# A minibinder against an anti-sigma factor antagonist

The target was an anti-sigma factor antagonist from unclassified Acidobacteriota, possibly one domain of the full protein.

Target sequence: MKIDVRVRGGVQILDVEGKITIGRGDVALREAVQQQLAGGATRLLINLKDVSTIDSSGVGELVSAYTTVTNRGGKLKLVNLPPKVNDILQITQLITVFETFNDEEEAIGSF

Starting minibinder, 82 residues: SDQEELDRLVILFSRLAIAFFRAAPEGDRDAIFEEVMAELRRRTPEVPDENMRRHRPFLRRFFDHLFPILRPKYLAEARRNQ

Modelled complex:
Amino acid sequence: MKIDVRVRGGVQILDVEGKITIGRGDVALREAVQQQLAGGATRLLINLKDVSTIDSSGVGELVSAYTTVTNRGGKLKLVNLPPKVNDILQITQLITVFETFNDEEEAIGSF
Amino acid sequence: SDQEELDRLVILFSRLAIAFFRAAPEGDRDAIFEEVMAELRRRTPEVPDENMRRHRPFLRRFFDHLFPILRPKYLAEARRNQ
């Protein structure tokens, strides 16, 4: 799994590519979010366009990231959910937890 | 596999946790967790107790992250309906 960080309009955009699954995938996401928070970021946007799959560990890490950011007074949002990610969030009923977008500019403007 | 079993359990667990929080948002954190686990066990009798015991730490951590999200959400909903 690969994560690149971009900054636009004061929003940290995490471009995630690959699998958010147990082991390397969920750990990489957790570490990337923690690095942004340690740097003082409070507005995080996770871009999921190039995510191919997600398992329960990956779902757990998305929830953990959301809670961690929120506890520090920040906001975490999601953009470009692939069908597989959207489907698991729907079936777990966790889709209502996240603010999700299909357009990066709209997501950035919502902060 | 063990991961496939956990994936199935997390889906059902998440749906149950949401249902219990929505129904009783003022409930005790630990009590709600035990209610969710009890209902999960009733709905998954094919999962041996040993396997459930092995998955419990993950389910507990998952629940602990959900609690601060779901409780304020459903407390606000409940107060609007009073």
């Amino acid at each position: 799994m690969k994560i690149d960080v971009r900054v636009r309009g004061g929003v940290q955009i995490l471009d995630v590519e690959g699998k958010i699954t147990i082991g390397r995938g969920d750990v990489a996401l957790r570490e990337a979010v923690q690095q942004q928070l340690a740097g003082g970021a409070t507005r995080l946007l996770i871009n999921l366009k190039d995510v191919s799959t997600i398992d329960s560990s990956g779902v757990g890490e998305l929830v953990s990231a959301y809670t961690t950011v929120t506890n520090r007074g920040g906001k975490l949002k999601l953009v470009n959910l692939p069908p597989k990610v959207n489907d698991i969030l729907q079936i777990t009923q966790l889709i209502t937890v996240f603010e999700t977008f299909n357009d990066e500019e709209e997501a950035i403007g919502s902060f | 596999s063990d991961q496939e079993e956990l994936d199935r359990l997390v889906i059902l667990f998440s749906r149950l946790a949401i249902a219990f929080f929505r129904a009783a948002p003022e409930g005790d954190r630990d009590a709600i967790f035990e209610e969710v686990m009890a209902e999960l066990r009733r709905r998954t009798p094919e999962v041996p107790d040993e396997n459930m015991r092995r998955h419990r730490p993950f389910l507990r951590r998952f629940f602990d992250h959900l609690f601060p999200i779901l409780r304020p959400k459903y407390l606000a909903e409940a107060r609007r309906n009073q």

The site on the target comprised a helical stretch from Ser56 to Thr67, a second stretch from Ile91 to Val97, and the loop residues Ile22 and Asp55. The binder faced it with helices 1 and 3. All structures and binding outcomes described here were computed, not measured. Each variant carried mutations in the binder and was compared with the template, the best design up to that point.

## Helix 1 along the site

I11R replaced a binder isoleucine that lay against the target's Ile88, Ile91 and Thr92. The calculation strongly disfavored it. Arg11 kept its contacts with Ile91 and Thr92 but lost Ile88, and a long, charged side chain was probably a poor match for this largely nonpolar patch.

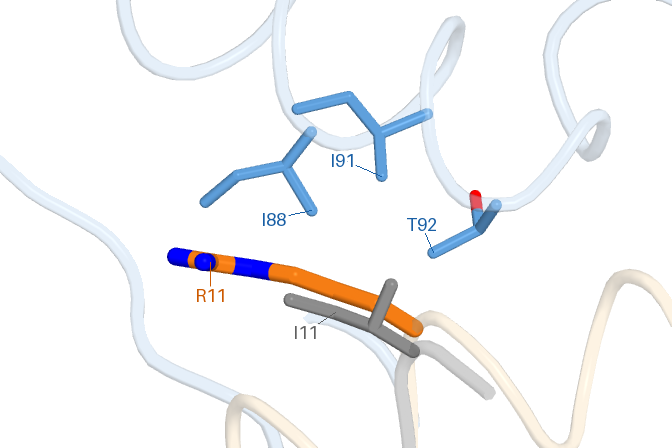
I11R beside target Ile88, Ile91 and Thr92, with the old side chain in gray, the new one in orange and the target's residues in blue. The close-ups each come from a single predicted structure, whose polar contacts are dashed; the text goes by what most predictions agree on, which may be fewer bonds.

L6I+D7E changed binder Leu6, which only grazed target Ser56, and Asp7, which hydrogen-bonded to both the side chain and the backbone of that serine. Predicted affinity was much lower, and no reliable binding pose emerged. The extra methylene of glutamate may have put the carboxylate out of position, although the two mutations could not be separated.

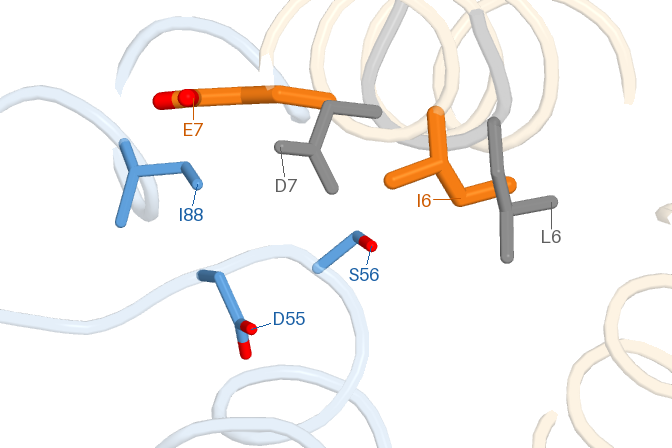
L6I+D7E with target Asp55, Ser56 and Ile88.

S14T added a methyl group to binder Ser14, which rested on target Thr92 and hydrogen-bonded to its backbone. This was predicted to weaken binding greatly. Thr14 touched Thr92 and Leu94 but no longer made the hydrogen bond. On the binder's helix 3, Phe62 traded target Leu94 for Val59, and His65 lost its bond to target Ser64. The position seemed too tight for a branched side chain.

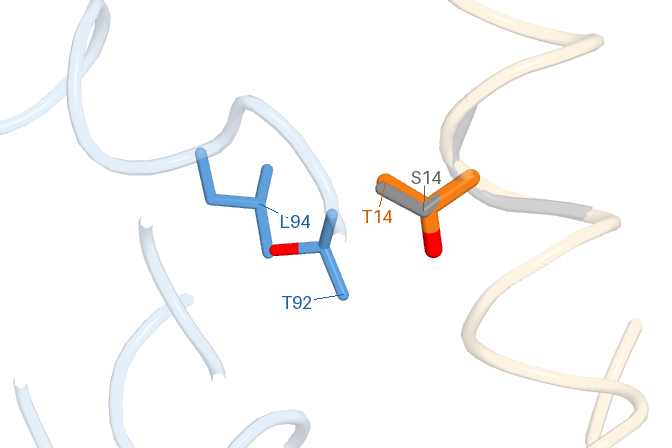
S14T with target Thr92 and Leu94.

I18F put an aromatic ring in place of binder Ile18, whose partner was target Gln93. The calculation favored it. Phe18 reached Leu94 as well as Gln93, and the added nonpolar cover probably outweighed the loosening of binder Arg15 from Gln93 and of binder Leu66 from target Val63. The I18F design became the template.

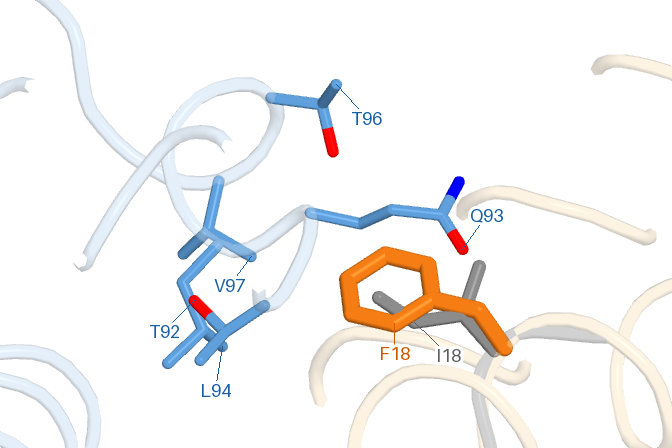
I18F with target Thr92, Gln93, Leu94, Thr96 and Val97.

## Helices 1 and 3 on either side of Leu94

R15K+H65W altered both helices. Binder Arg15 had lain across target Ile91 and Thr92, with a hydrogen bond to the Ile91 backbone. Binder His65 had touched and hydrogen-bonded to target Ser64, while its backbone bonded to Thr67. The pair was predicted to be harmful. Lys15 retained only its packing on Ile91, and Trp65 gained Gly60 and kept the Thr67 bond but no longer bonded to Ser64. Either missing hydrogen bond could have contributed.

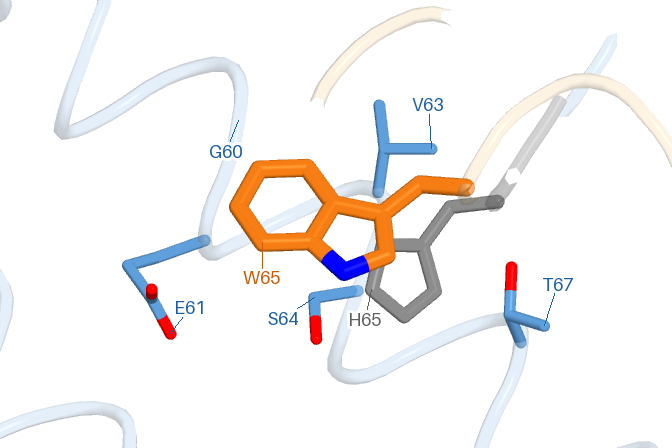
H65W with target Gly60, Glu61, Val63, Ser64 and Thr67.

F18M+I69E removed the binder ring covering target Gln93 and Leu94, along with the isoleucine seated against target Tyr66 and Val97. The variant was heavily disfavored by the calculation and yielded no dependable pose. Placing a carboxylate against nonpolar side chains was a plausible cause, since it would have to shed water with little in return, but the methionine may have shared the blame.

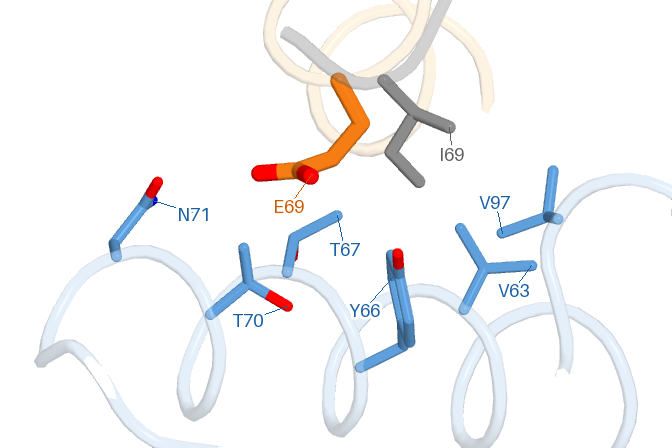
I69E with target Val63, Tyr66, Thr67, Thr70, Asn71 and Val97.

R15V shortened the binder arginine that spanned target Ile91 and Thr92 and bonded to the Ile91 backbone. Predicted affinity fell. Val15 merely brushed Ile91, Thr92 and Gln93 and had no side-chain donor. Arginine apparently offered both the reach to pack and a guanidinium group able to meet the backbone, a bond that lysine had also failed to make.

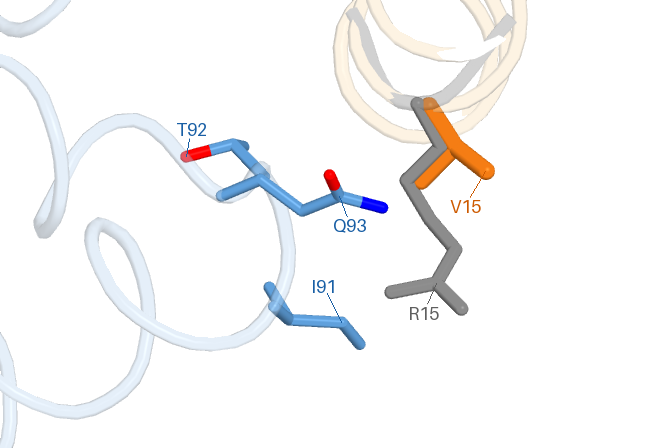
R15V with target Ile91, Thr92 and Gln93.

L6I+F18M combined changes at binder Leu6, on the fringe of target Ser56, and Phe18, over target Gln93 and Leu94. Together they were predicted to weaken binding substantially. Both new residues kept the same partners, and binder Arg15 even regained Gln93, so the contacts did not explain the drop. Flexible methionine may have covered the surface less well than a ring, or branched isoleucine may have suited the helix less than leucine.

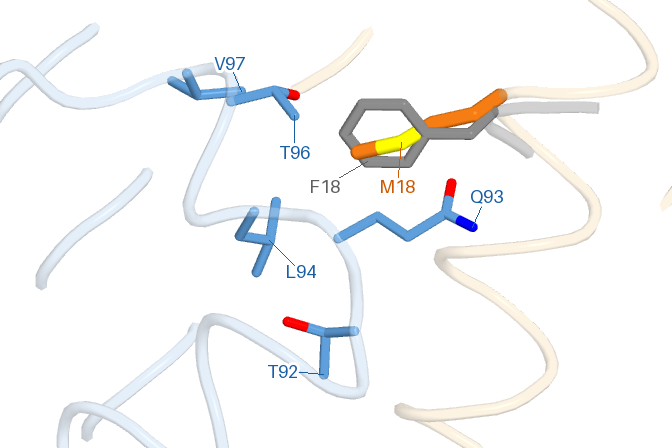
F18M with target Thr92, Gln93, Leu94, Thr96 and Val97.

L66Q introduced an amide at binder Leu66, which made only light contact with target Val63 and Leu94. It was predicted to be very harmful. Gln66 settled against Leu94 and binder Phe62 picked up Val59, but several contacts elsewhere disappeared: binder Ile11 with Ile88, Arg15 with Thr92, and the His65 hydrogen bond to Ser64. A polar group in this hydrophobic spot may have disturbed how both helices sat.

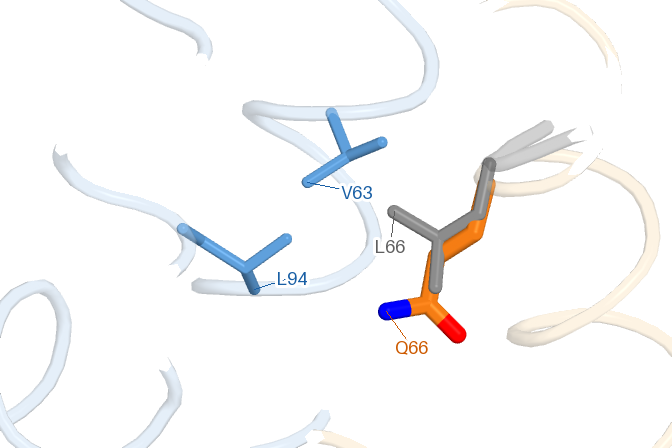
L66Q with target Val63 and Leu94.

K73G removed the side chain of binder Lys73, which just reached target Thr96. The calculation disfavored the change. Gly73 had no stable contact with the target, though losing so faint an interaction hardly accounted for the result.

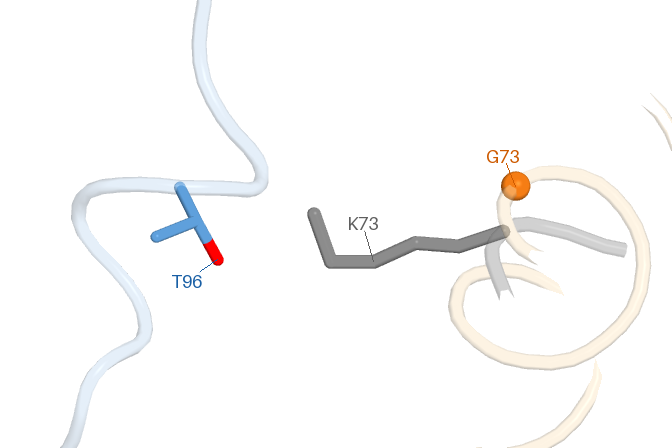
K73G with target Thr96.

## The target helix around Ser56 and Gly60

D7Q exchanged the binder aspartate bonded to the side chain and backbone of target Ser56 for a longer, neutral residue. Predicted affinity dropped sharply. Gln7 only skimmed Ser56 and Ile88, without those hydrogen bonds, and binder Gln3 lost its own bond to Ser56. A short carboxylate appeared to hold this end of helix 1 in place.

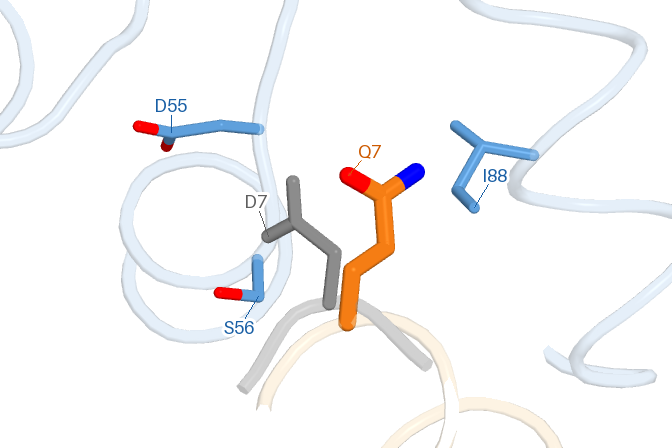
D7Q with target Asp55, Ser56 and Ile88.

F62M replaced the binder phenylalanine lying on target Gly60 and Leu94. The calculation disfavored this by a wide margin. Met62 lost Gly60 and scarcely reached Leu94, and renewed contact between binder Leu66 and target Val63 did not compensate. Glycine leaves an open patch on a helix, which a broad, flat ring probably filled better than a thin chain.

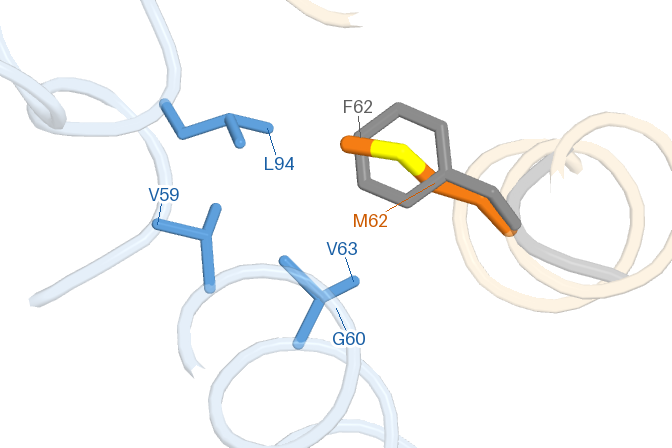
F62M with target Val59, Gly60, Val63 and Leu94.

L6F+V10R enlarged two binder residues beside target Ser56, which Leu6 grazed and Val10 pressed against. The combination was predicted to weaken binding severely. Phe6 remained peripheral, while Arg10 packed on Ser56 and hydrogen-bonded to its backbone. However, binder Gln3 lost its bond to Ser56, Ile11 left target Ile88, and Phe58 left target Ser57. The added bulk or charge may have displaced these neighbors, costing more than the new bond supplied.

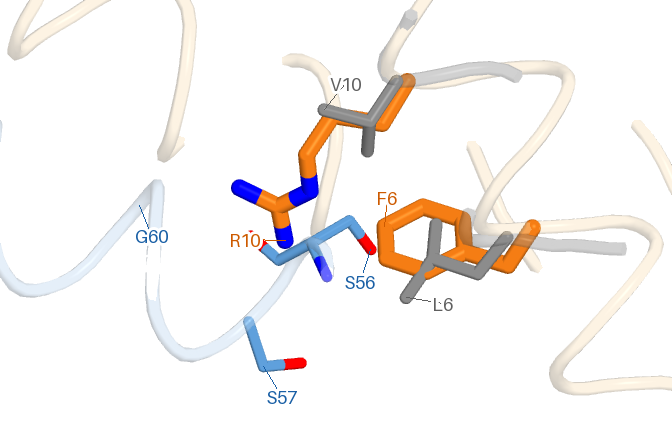
L6F+V10R with target Ser56, Ser57 and Gly60.

## The stretch from Ile91 to Thr96

R15K+K73S changed binder Arg15, with its packing on target Ile91 and Thr92 and its bond to the Ile91 backbone, and binder Lys73, at the edge of target Thr96. Predicted affinity was far lower. Lys15 again kept only its packing on Ile91, and Ser73 made no lasting contact. This variant could not show how the cost was divided.

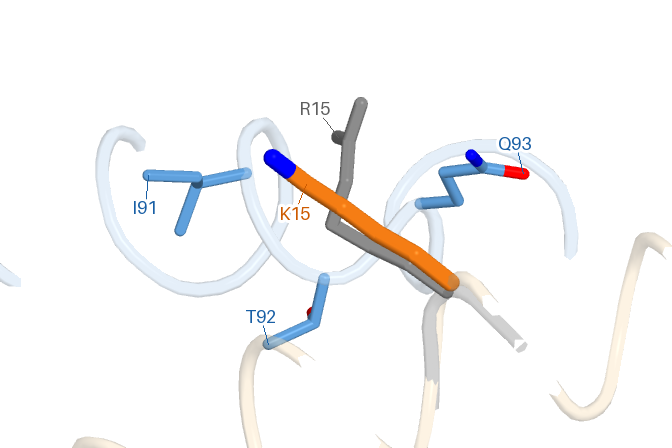
R15K with target Ile91, Thr92 and Gln93.

K73S was then made alone, replacing the binder lysine that lightly touched target Thr96. It was predicted to be highly harmful, so the preceding drop did not require R15K. Ser73, like glycine, had no persistent target contact. Both results suggested that lysine contributed through its charge or its support of the helix, but the contacts explained neither the size of the loss nor why serine fared worse than glycine.

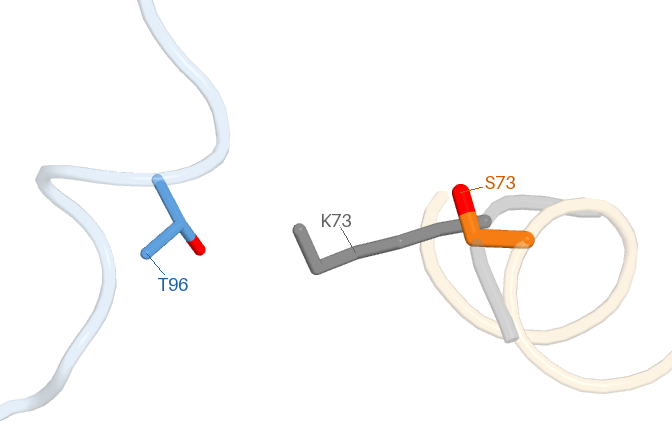
K73S with target Thr96.

S14D+F62S placed a charge at binder Ser14, which bonded to the backbone of target Thr92, and removed the binder ring on target Gly60 and Leu94. The calculation strongly disfavored the variant and found no credible pose. Aspartate would normally be unable to donate a hydrogen bond as serine can, and Ser62 would leave nonpolar surface uncovered. Either might have been enough.

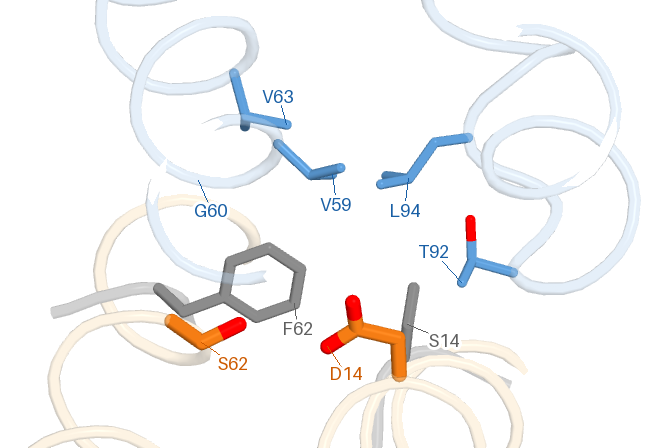
S14D+F62S with target Val59, Gly60, Val63, Thr92 and Leu94.

## Asp55, Ser56 and Ser64

D7N kept the size of binder Asp7, the hydrogen-bond partner of target Ser56, while removing its charge. This was predicted to weaken binding markedly. Asn7 still bonded to both the side chain and the backbone of Ser56, so the contacts alone gave no explanation. A charged acceptor probably made stronger bonds than an amide. Taken with the glutamine and glutamate variants, this suggested that both charge and length mattered.

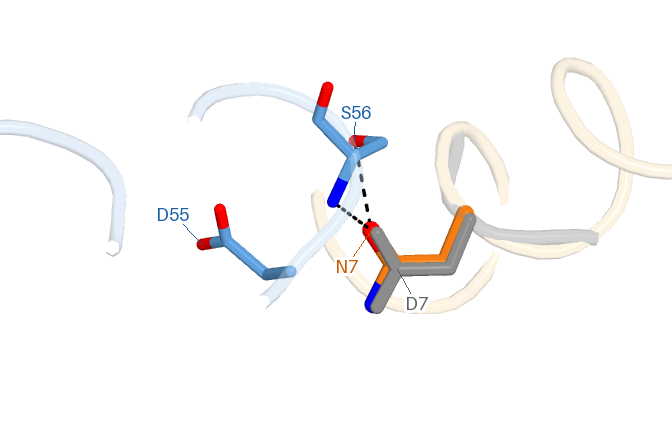
D7N with target Asp55 and Ser56.

Q3M replaced binder Gln3, which in the template touched target Ile22 and hydrogen-bonded to Ser56. The mutation was predicted to be harmless, leaving affinity about the same. Met3 gave up the hydrogen bond but packed on Ile22 and Asp55, apparently an even trade. The template kept its glutamine.

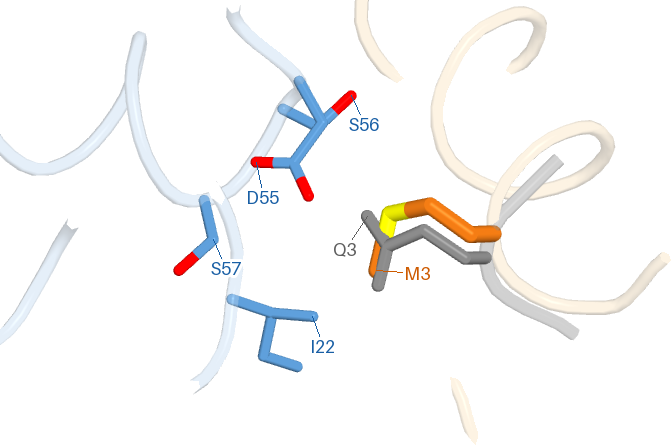
Q3M with target Ile22, Asp55, Ser56 and Ser57.

V10F+H65D changed binder Val10, which touched only target Ser56, and binder His65, which packed on and bonded to target Ser64 and made a backbone bond to Thr67. The pair was predicted to strengthen binding. Phe10 reached Ser56, Val59, Thr92 and Leu94, bridging the two main stretches of the site. Asp65 preserved the histidine's interactions, while binder Phe62 shifted from target Gly60 to Val63. Wider hydrophobic packing and a charged acceptor for Ser64 were both plausible benefits, but neither mutation was tested alone. Both were carried forward.

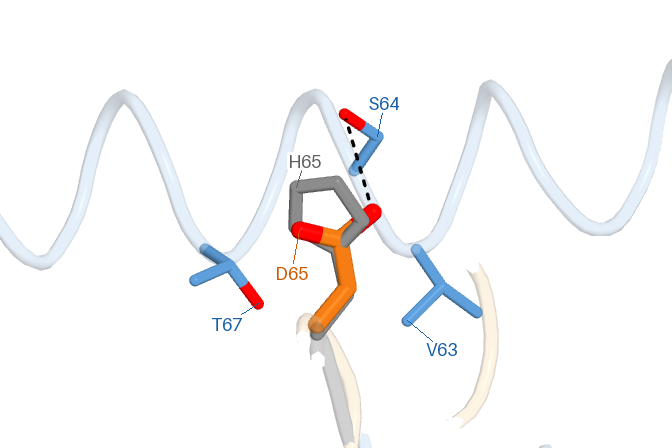
H65D with target Val63, Ser64 and Thr67.

## The whole interface

The best design combined V10F+I18F+H65D. Its interface was modelled with confidence, and its predicted affinity was much higher than that of the starting design.

Final sequence: SDQEELDRLFILFSRLAFAFFRAAPEGDRDAIFEEVMAELRRRTPEVPDENMRRHRPFLRRFFDDLFPILRPKYLAEARRNQ

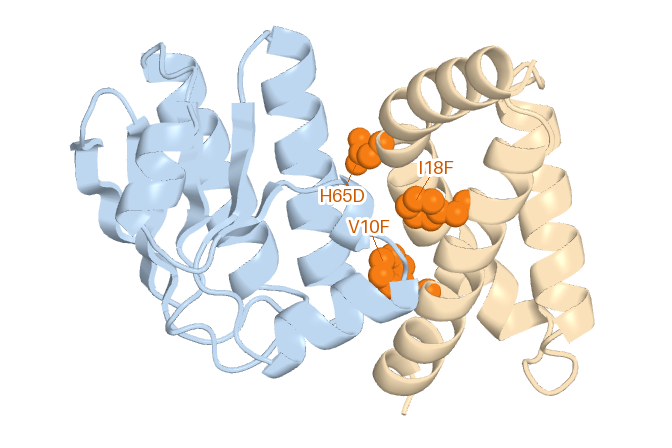
The final complex, with the target in pale blue, the binder in pale orange and the side chains that differ from the start as orange spheres.

The predictions favored a hydrophobic center, with binder Phe10, Phe18 and Phe62 gathered around target Leu94. Flanking it were binder Ile11 on target Ile91 and Thr92, Phe58 on Ser56 and Ser57, and Ile69 on Tyr66 and Val97, with Leu66 best left nonpolar.

Around that center, they favored closely fitted polar groups on the binder: Asp7 for target Ser56, a small Ser14 for the Thr92 backbone, a long Arg15 for the Ile91 backbone, and aspartate or histidine at position 65 for Ser64. Lys73 was preferred despite its marginal contact, whereas position 3 accepted glutamine or methionine.

The calculations argued against putting charged or polar groups on the nonpolar patches, trading aromatic rings for methionine, and making even conservative swaps at binder positions 7 and 14.